# A minibinder against a phosphoribulokinase/uridine kinase domain protein

The target was a phosphoribulokinase/uridine kinase domain-containing protein from the Terrabacteria group: MSDLHTVVDQILNVRSSVSAQRSVLTAITGIDGCGKGYMTTRIVNALQSIGVRAASINVDGWLNLPSRRFDPSNPAEHFYFHALRFDEMFRELVLPLRDSRSVRCEADYAEETATEYRRHMYEFADIDVIVLEGIYLLKGSFQNHYDLSYWIECTFETALERAISRAQEGLSQEETVRAYRTIYFPAQEIHLQRDNPKSTATLILNNDARLGWSVGAMSTNLRV

The starting design was a 64-residue minibinder: MDLFDFLALVFAGMTRENAEKFIKEFAERHGEKDPGYSYPSLMSVYRRLASSSGFSSLFRRRRR

Folding the sequences together gives this model.
Amino acid sequence: MSDLHTVVDQILNVRSSVSAQRSVLTAITGIDGCGKGYMTTRIVNALQSIGVRAASINVDGWLNLPSRRFDPSNPAEHFYFHALRFDEMFRELVLPLRDSRSVRCEADYAEETATEYRRHMYEFADIDVIVLEGIYLLKGSFQNHYDLSYWIECTFETALERAISRAQEGLSQEETVRAYRTIYFPAQEIHLQRDNPKSTATLILNNDARLGWSVGAMSTNLRV
Amino acid sequence: MDLFDFLALVFAGMTRENAEKFIKEFAERHGEKDPGYSYPSLMSVYRRLASSSGFSSLFRRRRR
């Protein structure tokens, strides 16, 4: 059975066991560059193909502006604490949607390098399953929101290669490497140490050829 | 982190307009409490960065 089939089966099982009056809330998380978006797309498509109304929400729309999320003093620790507007996201969007299967909310949105917000309308109706994807979703204060959570396992080496390959339009590979090595990966190490997300995830999903493709590697070494 | 390296890192992938807005906003939030983050100080570092090799390659090119 593939990892995708296992995840879909787990989601369907939880959907059948929780109130039909609310949505199932599933978190997809991992380090920067681990392939959360790819995995999220596969899960959502599989659910929709069998008639399950699934919605995906990406936390990147909830970034603080660069002037708030970056600081030259302790930049990794600062990013860990200040990257995202999580309290607003859960209060205004995610928890209302989970609790009533529908939400209509307007919120500030900025792309990663934007320095101003625009207003964005989130509108979801009759949702069976929410797939929330992003970094830091398994911080301790958020863990009890989720029915299911999945950690996308990936080495820093593979994640960095993926980040370099995604670099666009004059962006220096040197600056990408520097950002990941000095901010994003050290911030993820803080997350791993403080929150122990791999031990609380429902399942760890391998998305890295360096870690092997066998089910045995996934099934026998679910902890770091 | 050294401010020169910090601004280079933050500006990677921004437009020049967004980088200059960043300087204003960052100085507004921090500069009155930390003189190293004041607007004149950040602009001084920005100008040093502007004279460095590879400066223009930090910024996002306009899409066509």

The site joined the target's Pro66–Pro75 stretch, a loop around Thr115, and a helix bearing Glu175, Arg178, Ala179 and Ile183. The binder met it mainly through two helices. Every residue numbered above 64 belongs to the target, and all others to the binder.

All structures and effects on binding described here were computed, not measured. Each trial was compared with the baseline, the best design up to that point.

## Trial 1. Positions 9 and 29

Lysine replaced Leu9, which lay against the target's Arg178, Ala179 and Ile183, and tryptophan replaced Arg29, which touched the like-charged Arg68. The pair was predicted to impair binding severely. No reliable complex emerged. Lysine may have been ill suited to a largely nonpolar patch flanked by arginine, though tryptophan's bulk could also have contributed.

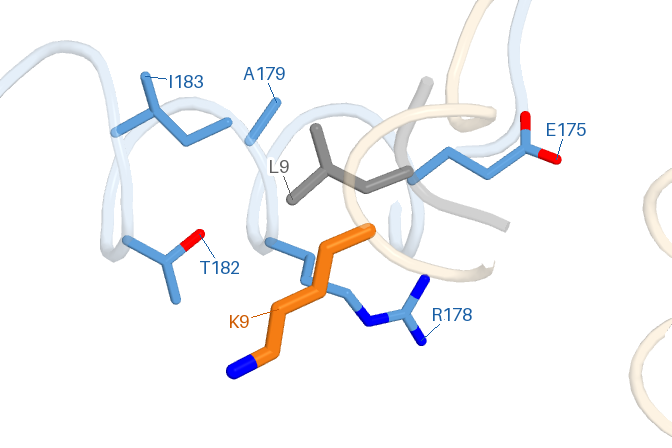
Lysine in place of Leu9 near Arg178, Ala179 and Ile183, with the old side chain gray, the new one orange and target residues blue. Throughout, dashed lines are the polar contacts of just the one model drawn; the description keeps to bonds found in a majority of the models.

## Trial 2. Positions 6 and 9

Tyrosine took the place of Phe6, which rested on the target's Phe70, Asp71 and Pro72, while glutamate replaced Leu9 beside Ala179. Predicted binding was greatly impaired, and the binder's placement became uncertain. Both substitutions put polar groups into nonpolar contacts, probably at a cost in shedding water.

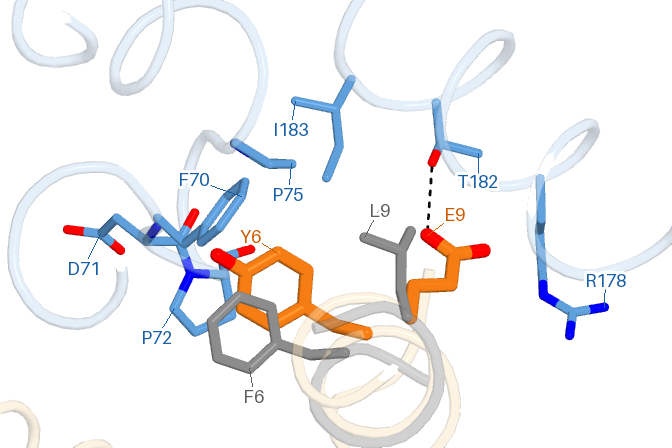
Tyrosine in place of Phe6 and glutamate in place of Leu9, with Phe70, Pro72, Arg178 and Ile183.

## Trial 3. Positions 6, 60 and 61

Tyrosine in place of Phe6 was now combined with lysine for Arg60 and leucine for Arg61, neither arginine having had a steady target contact. This too was predicted to impair binding sharply, leaving no dependable pose. Since only Phe6 had been at the interface, the added hydroxyl was the likeliest cause.

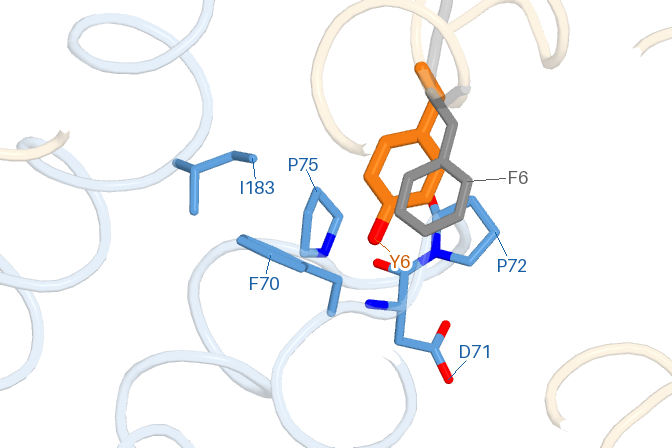
Tyrosine in place of Phe6, beside Phe70, Asp71 and Pro72.

## Trial 4. Positions 18 and 26

Lysine replaced Asn18, which hydrogen-bonded to the target's Thr115 and the backbone of Thr113. Leucine replaced Phe26, which contacted Ser67 and Pro72. The predicted impairment of binding was large, and the complex could not be modelled with confidence. Lysine may have been too long to reproduce asparagine's close hydrogen bonds, although its effect was not isolated.

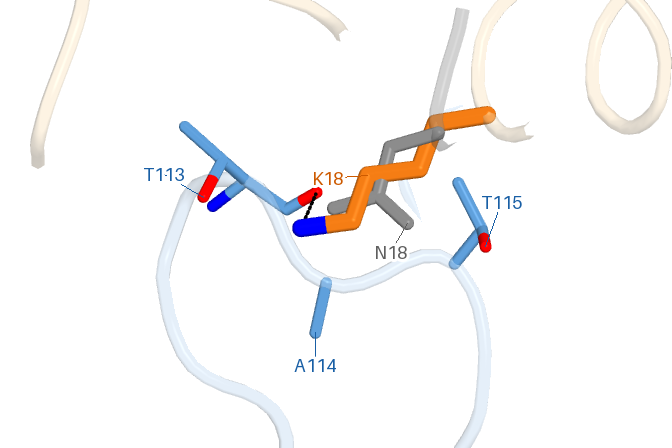
Lysine in place of Asn18, near Thr113, Ala114 and Thr115.

## Trial 5. Positions 10 and 29

Glutamate was put in place of Val10, which touched the target's Phe70, and lysine in place of Arg29, next to Arg68. Together they were predicted to impair binding markedly. No trustworthy pose remained. Lysine preserved the charge at position 29, so a carboxylate against Phe70's ring seemed the more probable difficulty.

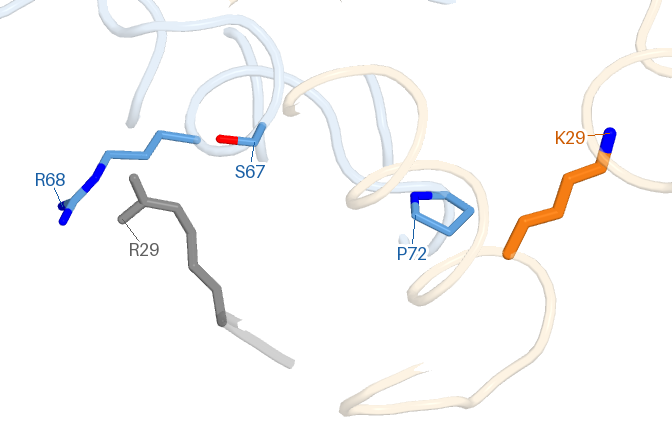
Lysine in place of Arg29, laid onto the earlier pose near Ser67, Arg68 and Pro72.

## Trial 6. Positions 9 and 18

Isoleucine replaced Leu9 against the target's Arg178, Ala179 and Ile183, and aspartate replaced Asn18, the partner of Thr113 and Thr115. The combination was predicted to improve binding and became the baseline.

Ile9 kept leucine's contacts. Asp18 still hydrogen-bonded to Thr115 but lost the bond to Thr113. Elsewhere, Met1 reached Ile183 and Ala8 met Glu175. Similarly sized side chains may have let the binder settle more closely, but neither substitution could be credited alone.

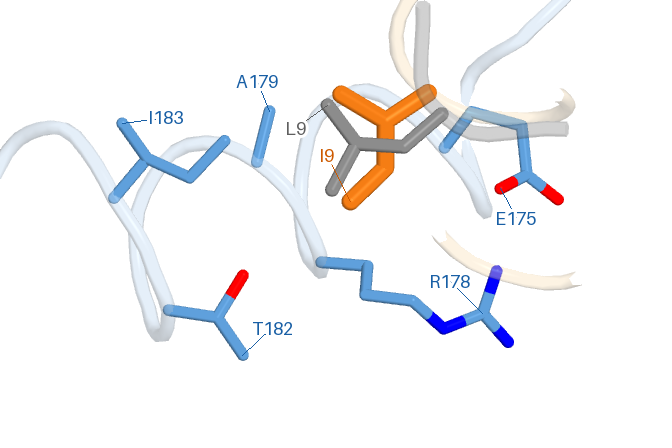
Isoleucine in place of Leu9, with Arg178, Ala179 and Ile183.

## Trial 7. Positions 9 and 22

Valine replaced Ile9 on the target's helix, and arginine replaced Phe22, which lay over Pro66 and Ser67. Binding was predicted to be heavily impaired, with no well-defined complex. Valine might have underfilled its patch, while arginine exchanged a ring suited to proline for a positive charge.

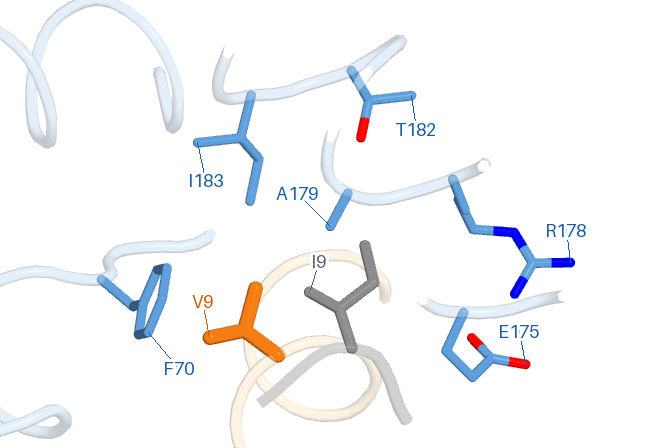
Valine in place of Ile9, laid onto the earlier pose near Arg178, Ala179 and Ile183.

## Trial 8. Positions 26 and 58

Histidine took the place of Phe26, beside the target's Ser67 and Pro72, and proline that of Leu58, which touched Glu175. A large impairment of binding was predicted, and the pose was unreliable. Histidine's polarity or proline's restriction of the loop could have been responsible.

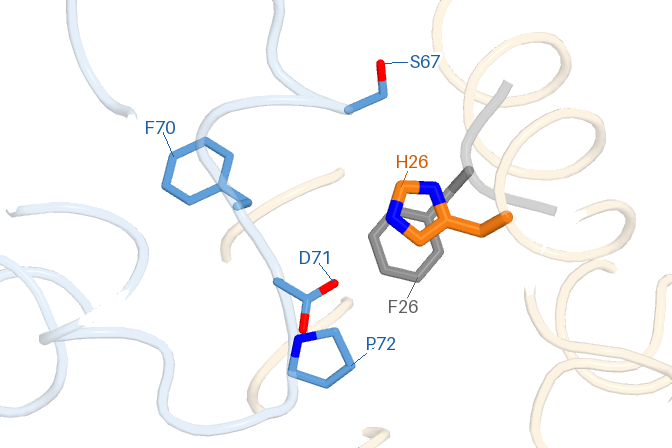
Histidine in place of Phe26, near Ser67, Asp71 and Pro72.

## Trial 9. Positions 5, 6 and 58

Serine replaced Asp5, which touched the target's Arg178; isoleucine replaced Phe6, against Phe70, Asp71 and Pro72; and valine replaced Leu58, against Glu175. The set was predicted to impair binding greatly. No convincing arrangement was found. Alongside the tyrosine trials, this suggested that position 6 needed a flat, nonpolar ring, though losing the acid near Arg178 may also have mattered.

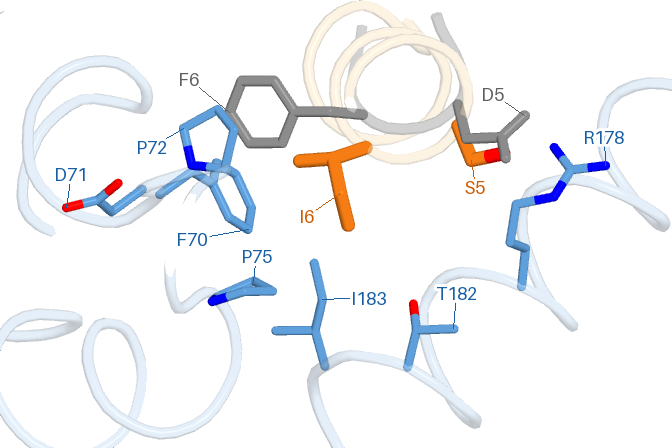
Isoleucine in place of Phe6 and serine in place of Asp5, with Phe70, Pro72 and Arg178.

## Trial 10. Positions 37, 58 and 63

Glutamine replaced Tyr37, which contacted the target's Pro72 and hydrogen-bonded to Ser73. Valine replaced Leu58, by Glu175, and leucine replaced Arg63, by Ala114. These changes were predicted to impair binding, though less than the earlier setbacks.

Gln37 only grazed Pro72, Val58 brushed Leu171 and Ser172, and Leu63 found no steady partner. The contacts of Asp5 with Arg178 and Ala8 with Glu175 also vanished, suggesting a general loosening at the edges.

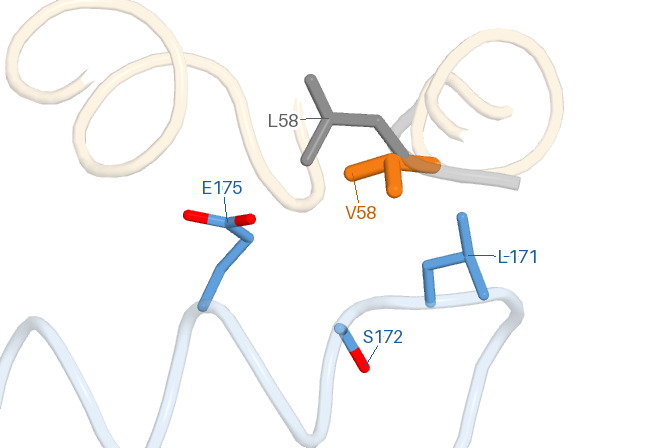
Valine in place of Leu58, near Leu171, Ser172 and Glu175.

## Trial 11. Positions 10 and 21

Arginine replaced Val10, next to the target's Phe70, and tyrosine replaced Lys21, which formed a salt bridge with Glu116. Predicted binding was severely impaired, and the binder had no secure placement. Both charges had now fared poorly at position 10, hinting at a need for a compact nonpolar group, although tyrosine also ruled out the salt bridge.

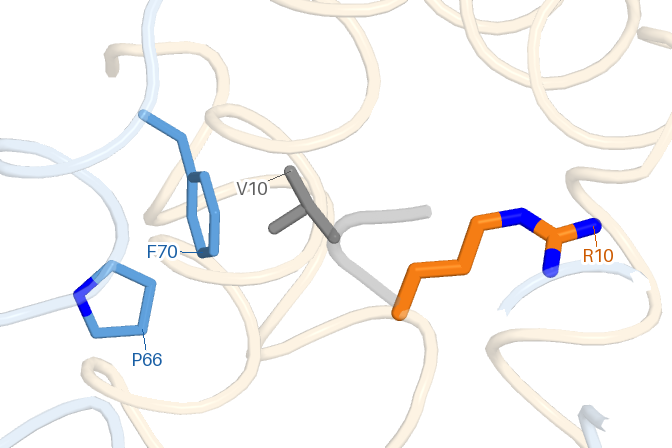
Arginine in place of Val10, laid onto the earlier pose near Pro66 and Phe70.

## Trial 12. Positions 8, 22 and 26

Leucine replaced Ala8, by the target's Glu175; tyrosine replaced Phe22, on Pro66 and Ser67; and methionine replaced Phe26, on Ser67 and Pro72. The three were predicted to impair binding sharply.

Tyr22 kept its contacts and added a hydrogen bond to Phe70's backbone, and Asp5 formed a salt bridge with Arg178. However, Leu8 and Met26 met the target only lightly, Met14 left Thr113, and Met1 lost its backbone hydrogen bond and contact with Pro72. The new bonds apparently could not offset the poorer fit around that proline.

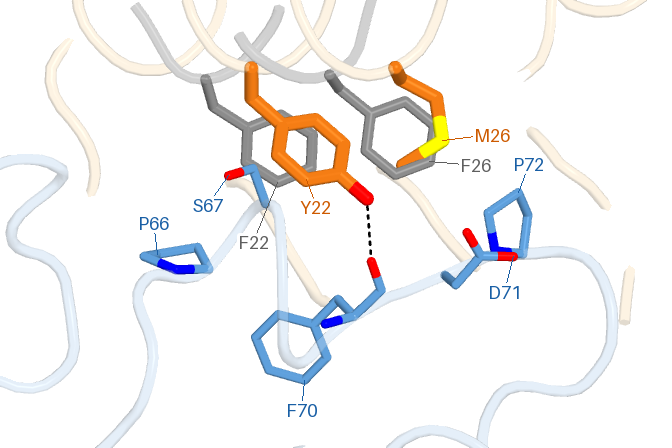
Tyrosine in place of Phe22 and methionine in place of Phe26, with Pro66, Ser67, Phe70 and Pro72.

## Trial 13. Positions 1 and 29

Glutamate replaced Met1, which made a backbone hydrogen bond with the target's Pro72 and nestled against Pro72, Pro75 and Ile183. Tyrosine replaced Arg29, beside Arg68. The calculation indicated greatly impaired binding. Neither new residue held a steady contact. Methionine's nonpolar side chain had probably helped position the terminus for its backbone bond.

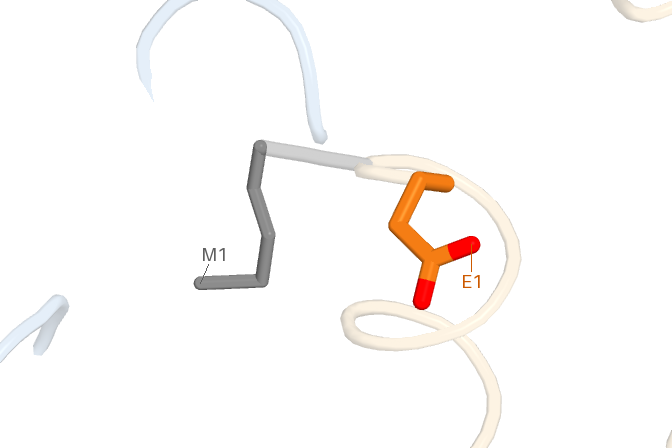
Glutamate in place of Met1, with the old binder laid onto the new pose and no target residue near enough to draw.

## Trial 14. Positions 8, 25 and 29

Arginine replaced Ala8, which touched the target's Glu175; aspartate replaced Glu25, which hydrogen-bonded to Ser67; and lysine replaced Arg29, near Arg68. This set was predicted to improve binding, and it became the baseline.

Arg8 formed a salt bridge with Glu175, Lys29 rested against Ser67 rather than Arg68, and Asp25 only skimmed Ser67 and Thr115. Gly13 gained a backbone hydrogen bond to Thr113, while Lys21 traded its Glu116 salt bridge for a bond to Thr115's backbone. Better charge matching plausibly explained the gain, though the contributions were not separated. Lys29's presence here also pointed toward Glu10 as the problem in trial 5.

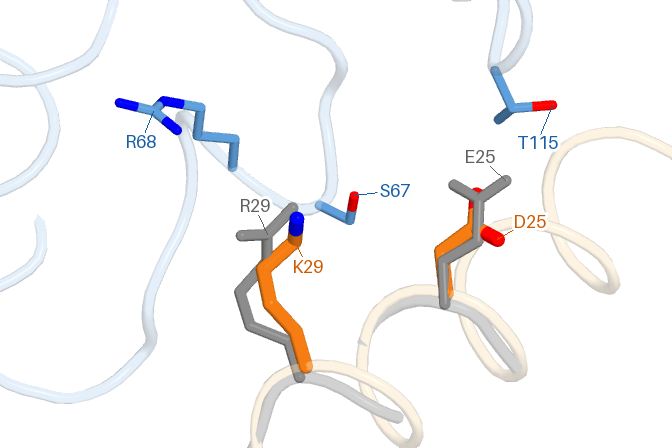
Lysine in place of Arg29 and aspartate in place of Glu25, with Ser67, Arg68 and Thr115.

## Trial 15. Positions 1, 9 and 18

Lysine replaced Met1, at the target's Pro72, Pro75 and Ile183; glutamine replaced Ile9, at Arg178 and Ala179; and serine replaced Asp18, which hydrogen-bonded to Thr115. A steep impairment of binding was predicted, without a credible pose. Making nonpolar contacts polar while shortening a hydrogen-bonding side chain probably weakened several anchors at once.

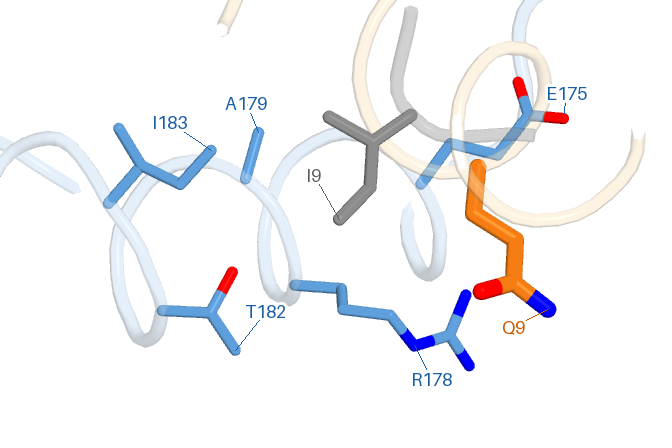
Glutamine in place of Ile9, near Arg178, Ala179 and Ile183.

## Trial 16. Positions 5, 8 and 13

Histidine replaced Asp5, beside the target's Arg178; glycine replaced Arg8, the partner of Glu175; and asparagine replaced Gly13, whose backbone bonded to Thr113. The changes were predicted to impair binding strongly, and the model was left uncertain. Glycine could form no salt bridge and may have destabilized the first helix, while asparagine may have crowded the loop.

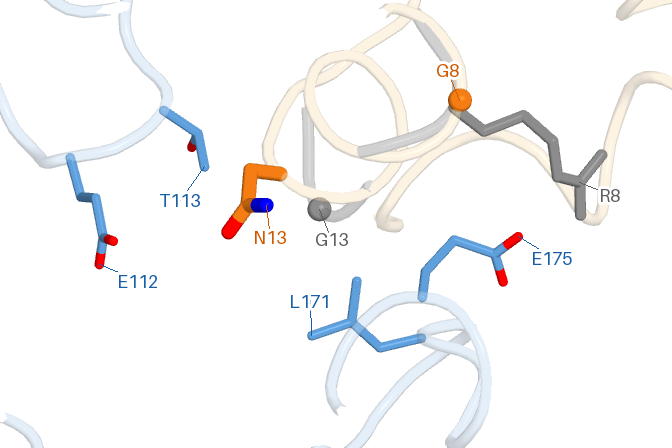
Asparagine in place of Gly13 and glycine in place of Arg8, laid onto the earlier pose near Thr113 and Glu175.

## Trial 17. Positions 12, 26 and 53

Lysine replaced Ala12, by the target's Glu175; leucine replaced Phe26, on Ser67, Asp71 and Pro72; and proline replaced Ser53, which had no steady contact. Predicted binding was essentially unchanged, and the baseline was kept.

Lys12 touched Ser172, Glu175 and Thr176, Leu26 retained only Pro72, and Pro53 stayed clear. Asp5 gained a salt bridge with Arg178, but Met1 and Leu3 slipped off Pro72. Gains and losses seemingly balanced. Leucine's tolerance here made Lys18 the stronger suspect in trial 4.

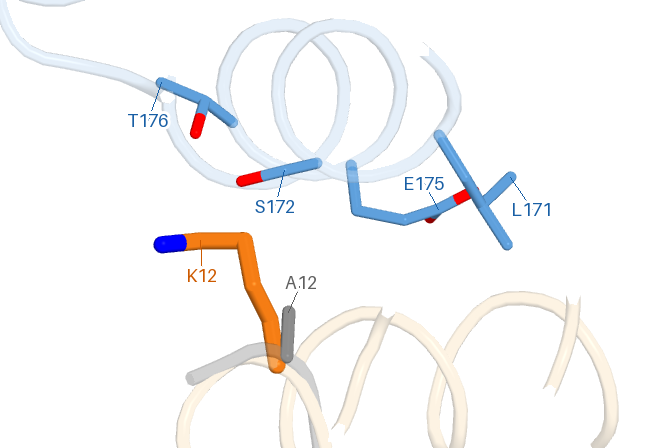
Lysine in place of Ala12, with Ser172, Glu175 and Thr176.

## Trial 18. Positions 26, 29 and 37

Glutamate replaced both Phe26, on the target's Ser67, Asp71 and Pro72, and Lys29, on Ser67. Valine replaced Tyr37, which met Pro72 and Ser73. The predicted result was badly impaired binding.

Glu29 formed a salt bridge with Arg68, but Glu26 sat near the like-charged Asp71. Val37 kept Pro72 without the hydrogen bond to Ser73, and Asp18 lost its bond to Thr115's backbone. Repulsion and lost nonpolar contact probably outweighed the new bridge.

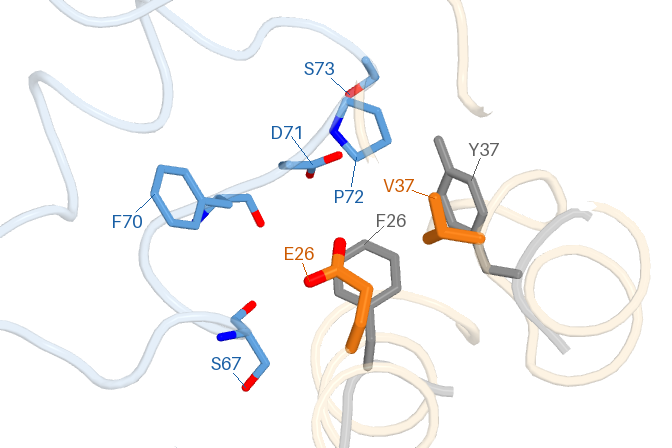
Glutamate in place of Phe26 and valine in place of Tyr37, with Ser67, Asp71, Pro72 and Ser73.

## The final design and the target's preferences

The best design came from trial 14 and carried Arg8, Ile9, Asp18, Asp25 and Lys29. Its interface was modelled confidently, and its predicted binding was greatly improved over the start.

Its sequence was: MDLFDFLRIVFAGMTREDAEKFIKDFAEKHGEKDPGYSYPSLMSVYRRLASSSGFSSLFRRRRR

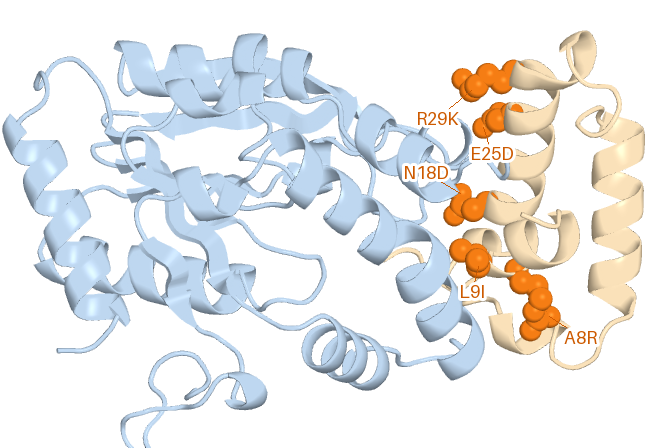
The final complex, with the target pale blue, the binder pale orange and the side chains that differ from the start as orange spheres.

Because substitutions always came in groups, the preferences at individual positions remained inferences. The predictions favored a nonpolar core over the target's Pro66, Phe70 and Pro72: methionine at binder position 1, phenylalanine at 6 and 22, valine at 10, and phenylalanine or possibly leucine at 26. Position 9 suited isoleucine or leucine against Arg178 and Ala179.

Around that core, the predictions favored aspartate at 5 near Arg178, arginine at 8 for Glu175, glycine at 13 by Thr113, aspartate or asparagine at 18 for Thr115, lysine at 29 by Ser67, and tyrosine at 37 for Pro72 and Ser73. They disfavored charged or polar groups in the core, particularly an acid near Asp71, and any new salt bridge or hydrogen bond bought at the expense of the nonpolar fit.